Interviewer: What chemical problem does this site on a bacterial maturase pose?

Designer: Its helices and loops mix aromatic and aliphatic side chains with charged ones, so a binder must cover oily surface without stranding a charge. Structures and outcomes here are all predictions, with no binding measurements behind them.

Interviewer: The target sequence is: MRWSDKAFAEFKRRVRKLTGRSWGVSMEYRFEKLAEYLRGWVGYFGISEYYRPIPEIDHWLRRRVRMCYLKRWRWCRTKVRELVKLGTNLRLAISIGLSRKGPYRLAKTLATQSGMTNKWLKDQGLLSVKELWVNIHYPATAR

The starting binder, a nanobody numbered sequentially along its chain, is: DVQLQASGGGSVQAGGSLRLSCVASQNFDTSNPMGWYRQVPGSQRERVALIFSRLTEYAGSVEGRFTISRDNAKNSIYLQMNNLKPEDSAVYYCRALVRGDYWGQGTQVTVSS

In silico complex, binder last:
């Protein structure tokens, strides 16, 4: 196993634990613990040469968090109400609420993403590995 | 050593457009992260735009008006600046921070009201 493969496997294991659908913490606490882990991981692992997988990491992380929200919206009516509030088309929100697919499969759908956007997730407190890496290597001010 | 050559600056009136270019020496792979910073006298250089893998990032003050792009065949990155404002007047530097910290020499942009 290569160095980076082991690091990635451990990263994914820890993120799965922190975004576990059975972990019954508030989303605020979950984001706090995710932030602690992500900052530590990027600080240790974030050498400038290891940036290529970051887009895929952030897409996966967002999917895990969307899954957490979908699991918390236990009832069909709740899923529909919350997605419509976030801007998802009513017919698409109803399709998510009536679906028998699990929350991880639903989290990948365009219907879910149209409500729980990248911007909305950031506003809720989800950090991105891209932003953490950029701030380390290309800070907002220099010199 | 990596060398970055910035060009394309000049004087324009407010509302005008300019396109900045940054050519990297052949020993540098422009598919790596690169960006544009700008500096007014007496201030630190501030980040304007980054091109990063398949993603871009912009300072809030320029979002929607500036576009960063890359042409690997010409070993270059560009900054298309539209709807320029007097506040955009600065020296613009390209930067690469991969295996070292490399800056271009800068190109002056002056926007008249």
């Amino acid at each position: 196993m290569r160095w980076s493969d082991k690091a990635f496997a451990e990263f994914k294991r820890r993120v799965r634990k922190l975004t576990g659908r059975s972990w019954g913490v508030s989303m605020e606490y979950r984001f706090e613990k995710l932030a602690e882990y992500l900052r530590g991981w990027v600080g240790y692992f974030g050498i400038s040469e290891y940036y290529r997988p970051i887009p895929e990491i952030d897409h996966w992380l967002r999917r895990r968090v969307r899954m957490c929200y979908l699991k918390r919206w236990r009832w069909c009516r709740t899923k529909v109400r919350e997605l419509v509030k976030l801007g998802t088309n009513l017919r698409l929100a109803i399709s998510i609420g009536l679906s028998r697919k699990g929350p991880y499969r639903l989290a990948k759908t365009l219907a879910t993403q149209s409500g729980m956007t990248n911007k909305w997730l950031k506003d809720q407190g989800l950090l991105s590995v891209k932003e953490l890496w950029v701030n380390i290597h290309y800070p907002a001010t220099a010199r | 050593d990596v060398q970055l050559q910035a060009s394309g600056g000049g004087s324009v009136q407010a509302g005008g457009s300019l396109r900045l270019s940054c050519v990297a020496s052949q020993n540098f792979d422009t598919s790596n992260p690169m960006g544009w910073y700008r500096q007014v006298p007496g201030s630190q250089r501030e980040r304007v735009a980054l091109i990063f893998s398949r993603l871009t990032e912009y300072a809030g003050s320029v979002e929607g008006r500036f576009t960063i792009s890359r042409d690997n065949a010409k070993n270059s990155i560009y900054l298309q600046m539209n709807n320029l404002k007097p506040e955009d007047s600065a020296v613009y530097y390209c930067r690469a921070l991969v295996r070292g910290d490399y800056w271009g020499q800068g190109t002056q942009v002056t926007v008249s009201s």

Take R54K in CDR2 with L97K in CDR3. R54 forms a salt bridge with target E56, while L97 lies against target H137 and Y138, its backbone hydrogen bonding to the latter. Is the pair favourable or unfavourable for binding?

Designer: Favourable, by prediction, so this becomes the working design. K54 has no lasting target contact, and K97 does what the leucine did. The contacts don't explain the gain.

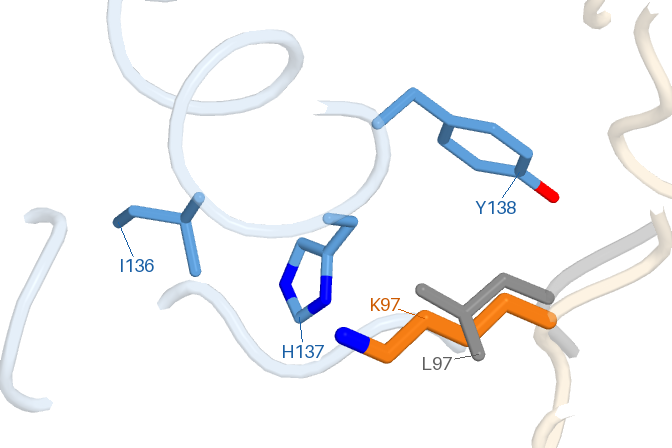
L97K beside target I136, H137 and Y138, with the old side chain gray, the new one orange and target residues blue. Only one of the repeated predictions is pictured each time, with dashes for its possible hydrogen bonds; the text goes by what most predictions agree on, which may be fewer bonds.

Interviewer: In CDR1, N32 hydrogen bonds to target Y51, and G35 makes no stable contact. How would binding shift with N32D and G35L?

Designer: It would likely weaken sharply, so the variant is dropped. No reliable bound arrangement emerges, leaving no contacts to show whether the charge, the bulk or their combination is responsible.

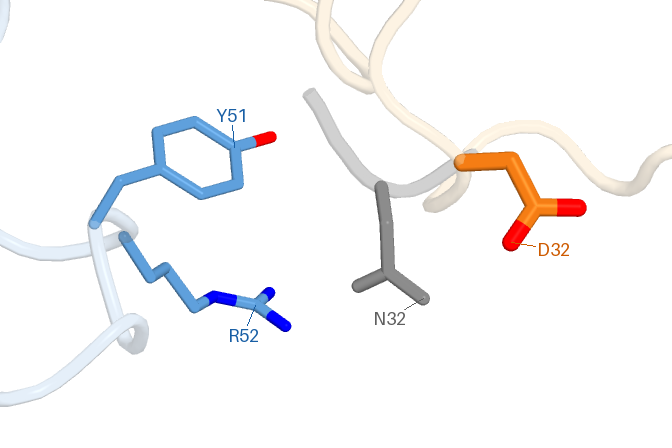
N32D with target Y51 and R52.

Interviewer: P33 in CDR1 rests against target Y51, W133 and Y138, with a backbone hydrogen bond to Y138. Does a P33L variant bind less or more avidly than the working design?

Designer: Far less avidly, the prediction says, and the complex becomes uncertain. Leucine is hydrophobic too, so proline's compact ring and restrained backbone may be what suits this aromatic cluster.

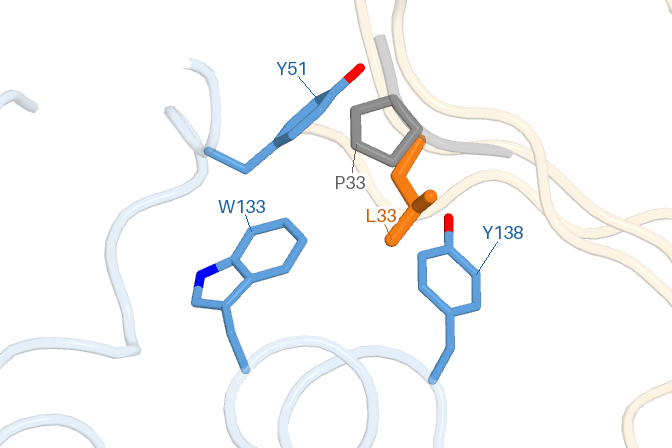
P33L among target Y51, W133 and Y138.

Interviewer: Consider N32D, K54D and V98I. N32 hydrogen bonds to target Y51, K54 has no settled partner, and V98 in CDR3 grazes target E49. Is it true that binding would be unaffected?

Designer: No, predicted binding would rise, and all three are carried forward. D32 keeps the hydrogen bond, leans on target Y51 and forms a salt bridge with target R52. D54 pairs with target R62 and K130 and hydrogen bonds to target N118, while I98 only brushes target Y51. Binder E57 loses its bridge to target K130. Acids meeting basic residues plausibly help, though no replacement is isolated.

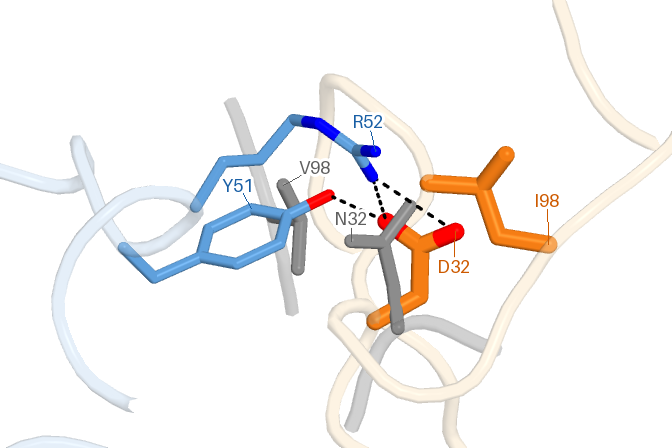
N32D and V98I near target Y51 and R52, with the old binder laid onto the new pose.

Interviewer: What of S31A, L50I and F52L? S31 in CDR1 touches target R52. In CDR2, L50 touches target V134, and F52 nestles among target I54, P55, K130, W133 and V134. Favourable or unfavourable?

Designer: Strongly unfavourable in the prediction, so none is kept. A31 loses its contact, I50 adds target Y138, and L52 retains only target W133. Binder D32 also loses its salt bridge. Leucine may underfill the aromatic ring's space, but the other replacements could contribute.

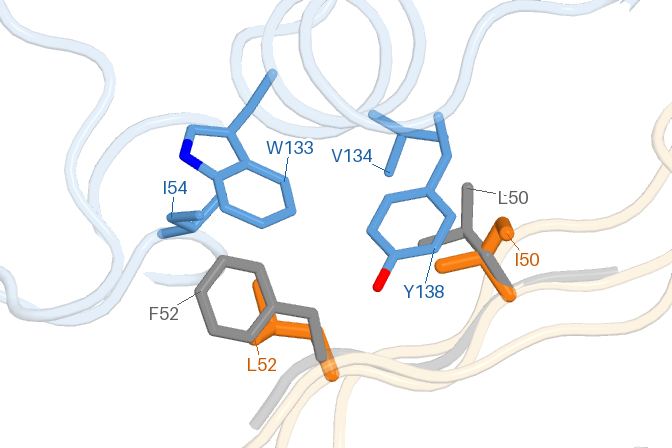
F52L and L50I near target I54, W133, V134 and Y138, with the old binder laid onto the new pose.

Interviewer: How would binding shift with P33F, L50F and F52M? P33 sits in the target's aromatic cluster, L50 on target V134, and F52 between target P55, W133 and their neighbours.

Designer: It would probably weaken greatly, and the working design stands. No dependable complex is predicted. Reshaping these hydrophobic side chains together may spoil the fit.

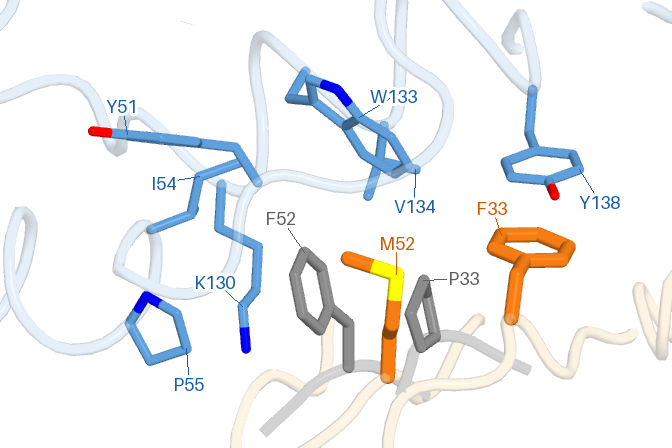
F52M and P33F with target Y51, I54, P55, K130, W133, V134 and Y138.

Interviewer: Try F52V with R95K. F52 occupies that same hollow, while R95 in CDR3 lies on target Y138 and hydrogen bonds to the backbone of target H137. Less or more avid?

Designer: Much less avid, as modelled, with no convincing placement. Valine offers less surface than phenylalanine, and lysine lacks arginine's flat hydrogen-bonding group. Either could matter, and both are discarded.

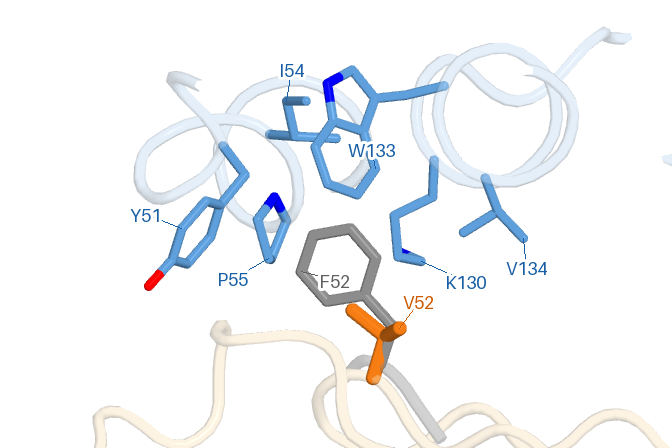
F52V near target Y51, I54, P55, K130, W133 and V134, with the variant laid onto the earlier design's pose.

Interviewer: Now F52V, in the same hollow, comes with D32Y. D32 engages target Y51 and pairs with target R52. Would binding be unaffected?

Designer: No, it is expected to drop steeply, so neither is adopted. The binding geometry is unresolved. Tyrosine cannot make the salt bridge, though F52V, shared with the previous variant, might be enough to explain the loss.

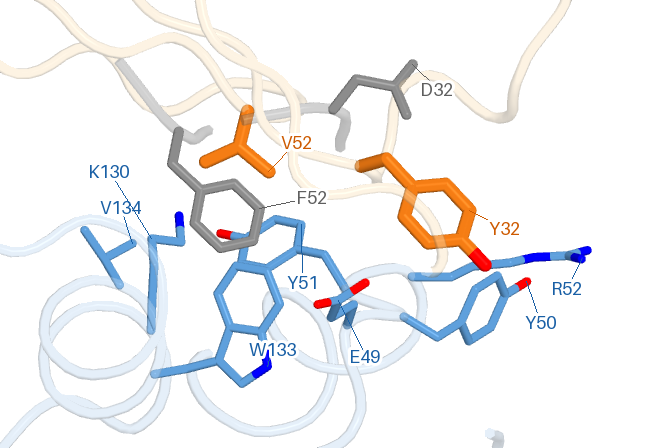
F52V and D32Y with target residues including Y51, R52, K130, W133 and V134.

Interviewer: D54 bridges to target R62 and K130 and hydrogen bonds to target N118. Is D54T alone favourable or unfavourable?

Designer: Very unfavourable, by prediction, with no trustworthy pose, so aspartate stays. Threonine can hydrogen bond but is neutral, which suggests that the negative charge matters between these basic residues.

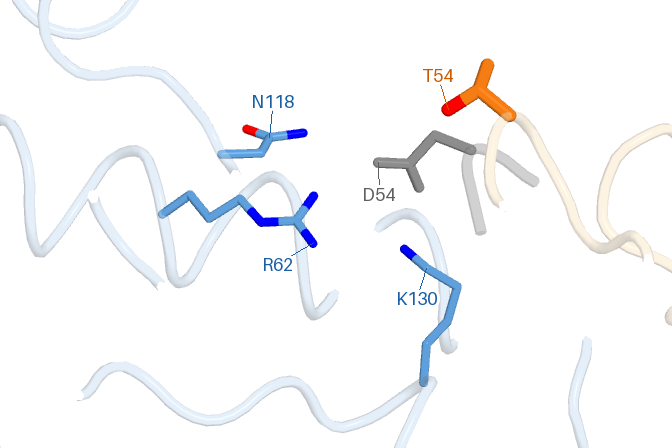
D54T near target R62, N118 and K130, with the variant laid onto the earlier design's pose.

Interviewer: S31 touches target R52, and P33 meets target Y51, W133 and Y138. How would S31R with P33Y shift binding?

Designer: It would likely weaken a great deal, and the variant is set aside. With no well-defined complex, I can only suggest that arginine repels target R52, or that losing proline disturbs the loop.

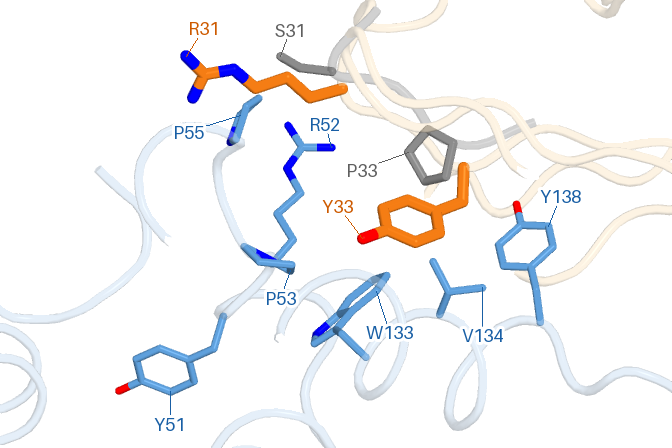
P33Y and S31R with target residues including Y51, R52, W133 and Y138.

Interviewer: F52 contacts target I54, P55, K130, W133 and V134. Does an F52W variant bind less or more avidly?

Designer: More avidly, according to the prediction, and it becomes the working design. W52 keeps those contacts and reaches target Y51, with some adjustment of neighbouring binder contacts. The broader ring probably fills the hollow better, consistent with the losses in variants carrying smaller or nonaromatic residues here.

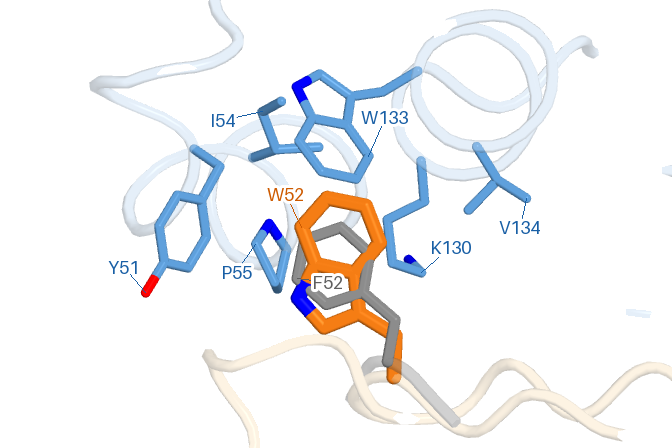
F52W among target Y51, I54, P55, K130, W133 and V134.

Interviewer: D29 in CDR1 forms a salt bridge with target R52, and L55 in CDR2 lies along target K130 and E131. Would D29P with L55T leave binding unaffected?

Designer: No, computed binding falls sharply, so both are dropped. P29 has no persistent contact, and T55 trades packing for a hydrogen bond to target K130. Binder D32 and D54 also lose their bridges to target R52 and R62, respectively. The thinner charge network is a plausible cause.

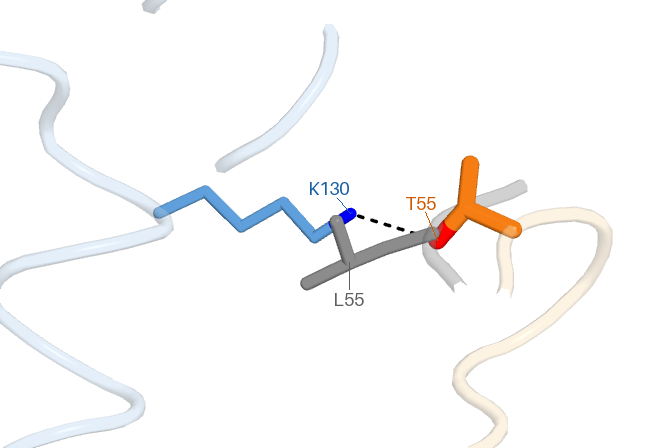
L55T beside target K130, with the old binder laid onto the new pose.

Interviewer: And L55N alone, replacing that leucine against target K130 and E131? Favourable or unfavourable?

Designer: Markedly unfavourable in the model, so leucine stays. N55 hardly reaches target K130, binder L50 leaves target V134, and binder D32 loses its hydrogen bond to target Y51. Lysine and glutamate have hydrocarbon stems, which leucine probably covers better than either polar substitute.

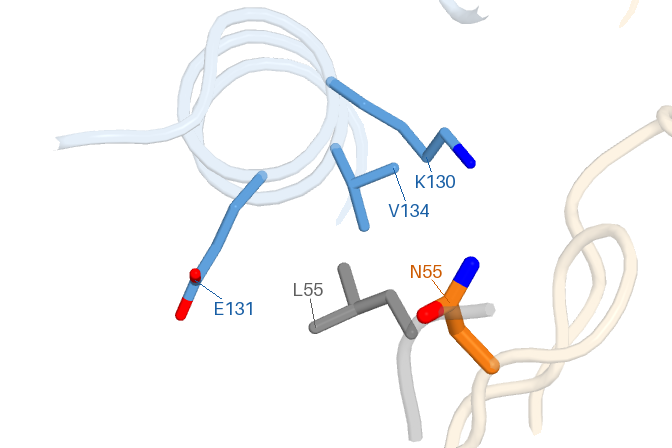
L55N with target K130, E131 and V134.

Interviewer: G35 just grazes target Y138, and S53 in CDR2 touches target P55 and K130. How would binding shift with G35L and S53D?

Designer: It would probably strengthen, and both join the working design. L35 settles against target Y138. D53 keeps serine's contacts, adding a hydrogen bond to target H59 and a salt bridge with target K130. Binder P33 loses some contacts, including target W133. Either replacement could supply the gain. G35L and N32D now coexist, so their earlier loss seems to depend on the surrounding sequence.

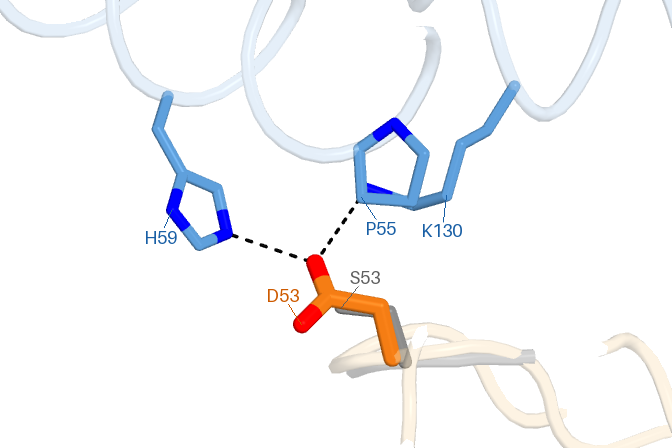
S53D with target P55, H59 and K130.

Interviewer: P33 now rests on target Y51 and Y138, and I98 skims target Y51. With P33F and I98W, is binding less or more avid?

Designer: Less avid, as predicted, so neither is kept. F33 adds target W133, while W98 still only skims target Y51. Binder K97 loses its packing on target E49 and its backbone hydrogen bond to target Y51. Phenylalanine can be accommodated, but perhaps at a cost to neighbouring loops.

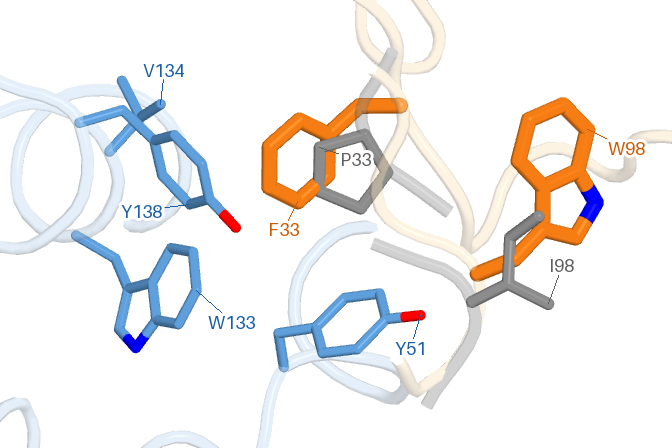
P33F and I98W with target Y51, W133, V134 and Y138.

Interviewer: Which design comes out best overall?

Designer: The one carrying N32D, G35L, F52W, S53D, R54D, L97K and V98I. It is predicted to bind far better than the start, with a confidently modelled interface.

Its sequence is: DVQLQASGGGSVQAGGSLRLSCVASQNFDTSDPMLWYRQVPGSQRERVALIWDDLTEYAGSVEGRFTISRDNAKNSIYLQMNNLKPEDSAVYYCRAKIRGDYWGQGTQVTVSS

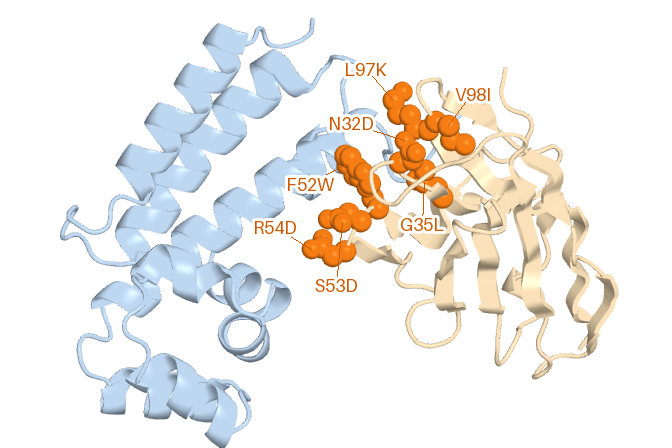
The whole final complex, with the target pale blue, the binder pale orange and side chains that differ from the start as orange spheres.

Interviewer: What does this target want from a binder?

Designer: The predictions favour a large aromatic at binder position 52, proline at 33 against the target's aromatics, and leucine at 55 along target K130 and E131. Around them they favour acids: binder D54 between target R62 and K130 and, on less direct evidence, D53 by target K130, and D29 and D32 by target R52.

Binder L35 and R95 cover target Y138, L50 covers target V134, and K97 pairs with target E49. Binder framework residues Y37, Q44, R45, R47 and W103 hold the target's tail, though they are never varied.

The predictions argue against shrinking binder position 52, neutralising 54, putting a small polar residue at 55, or exchanging proline 33 for something bulkier.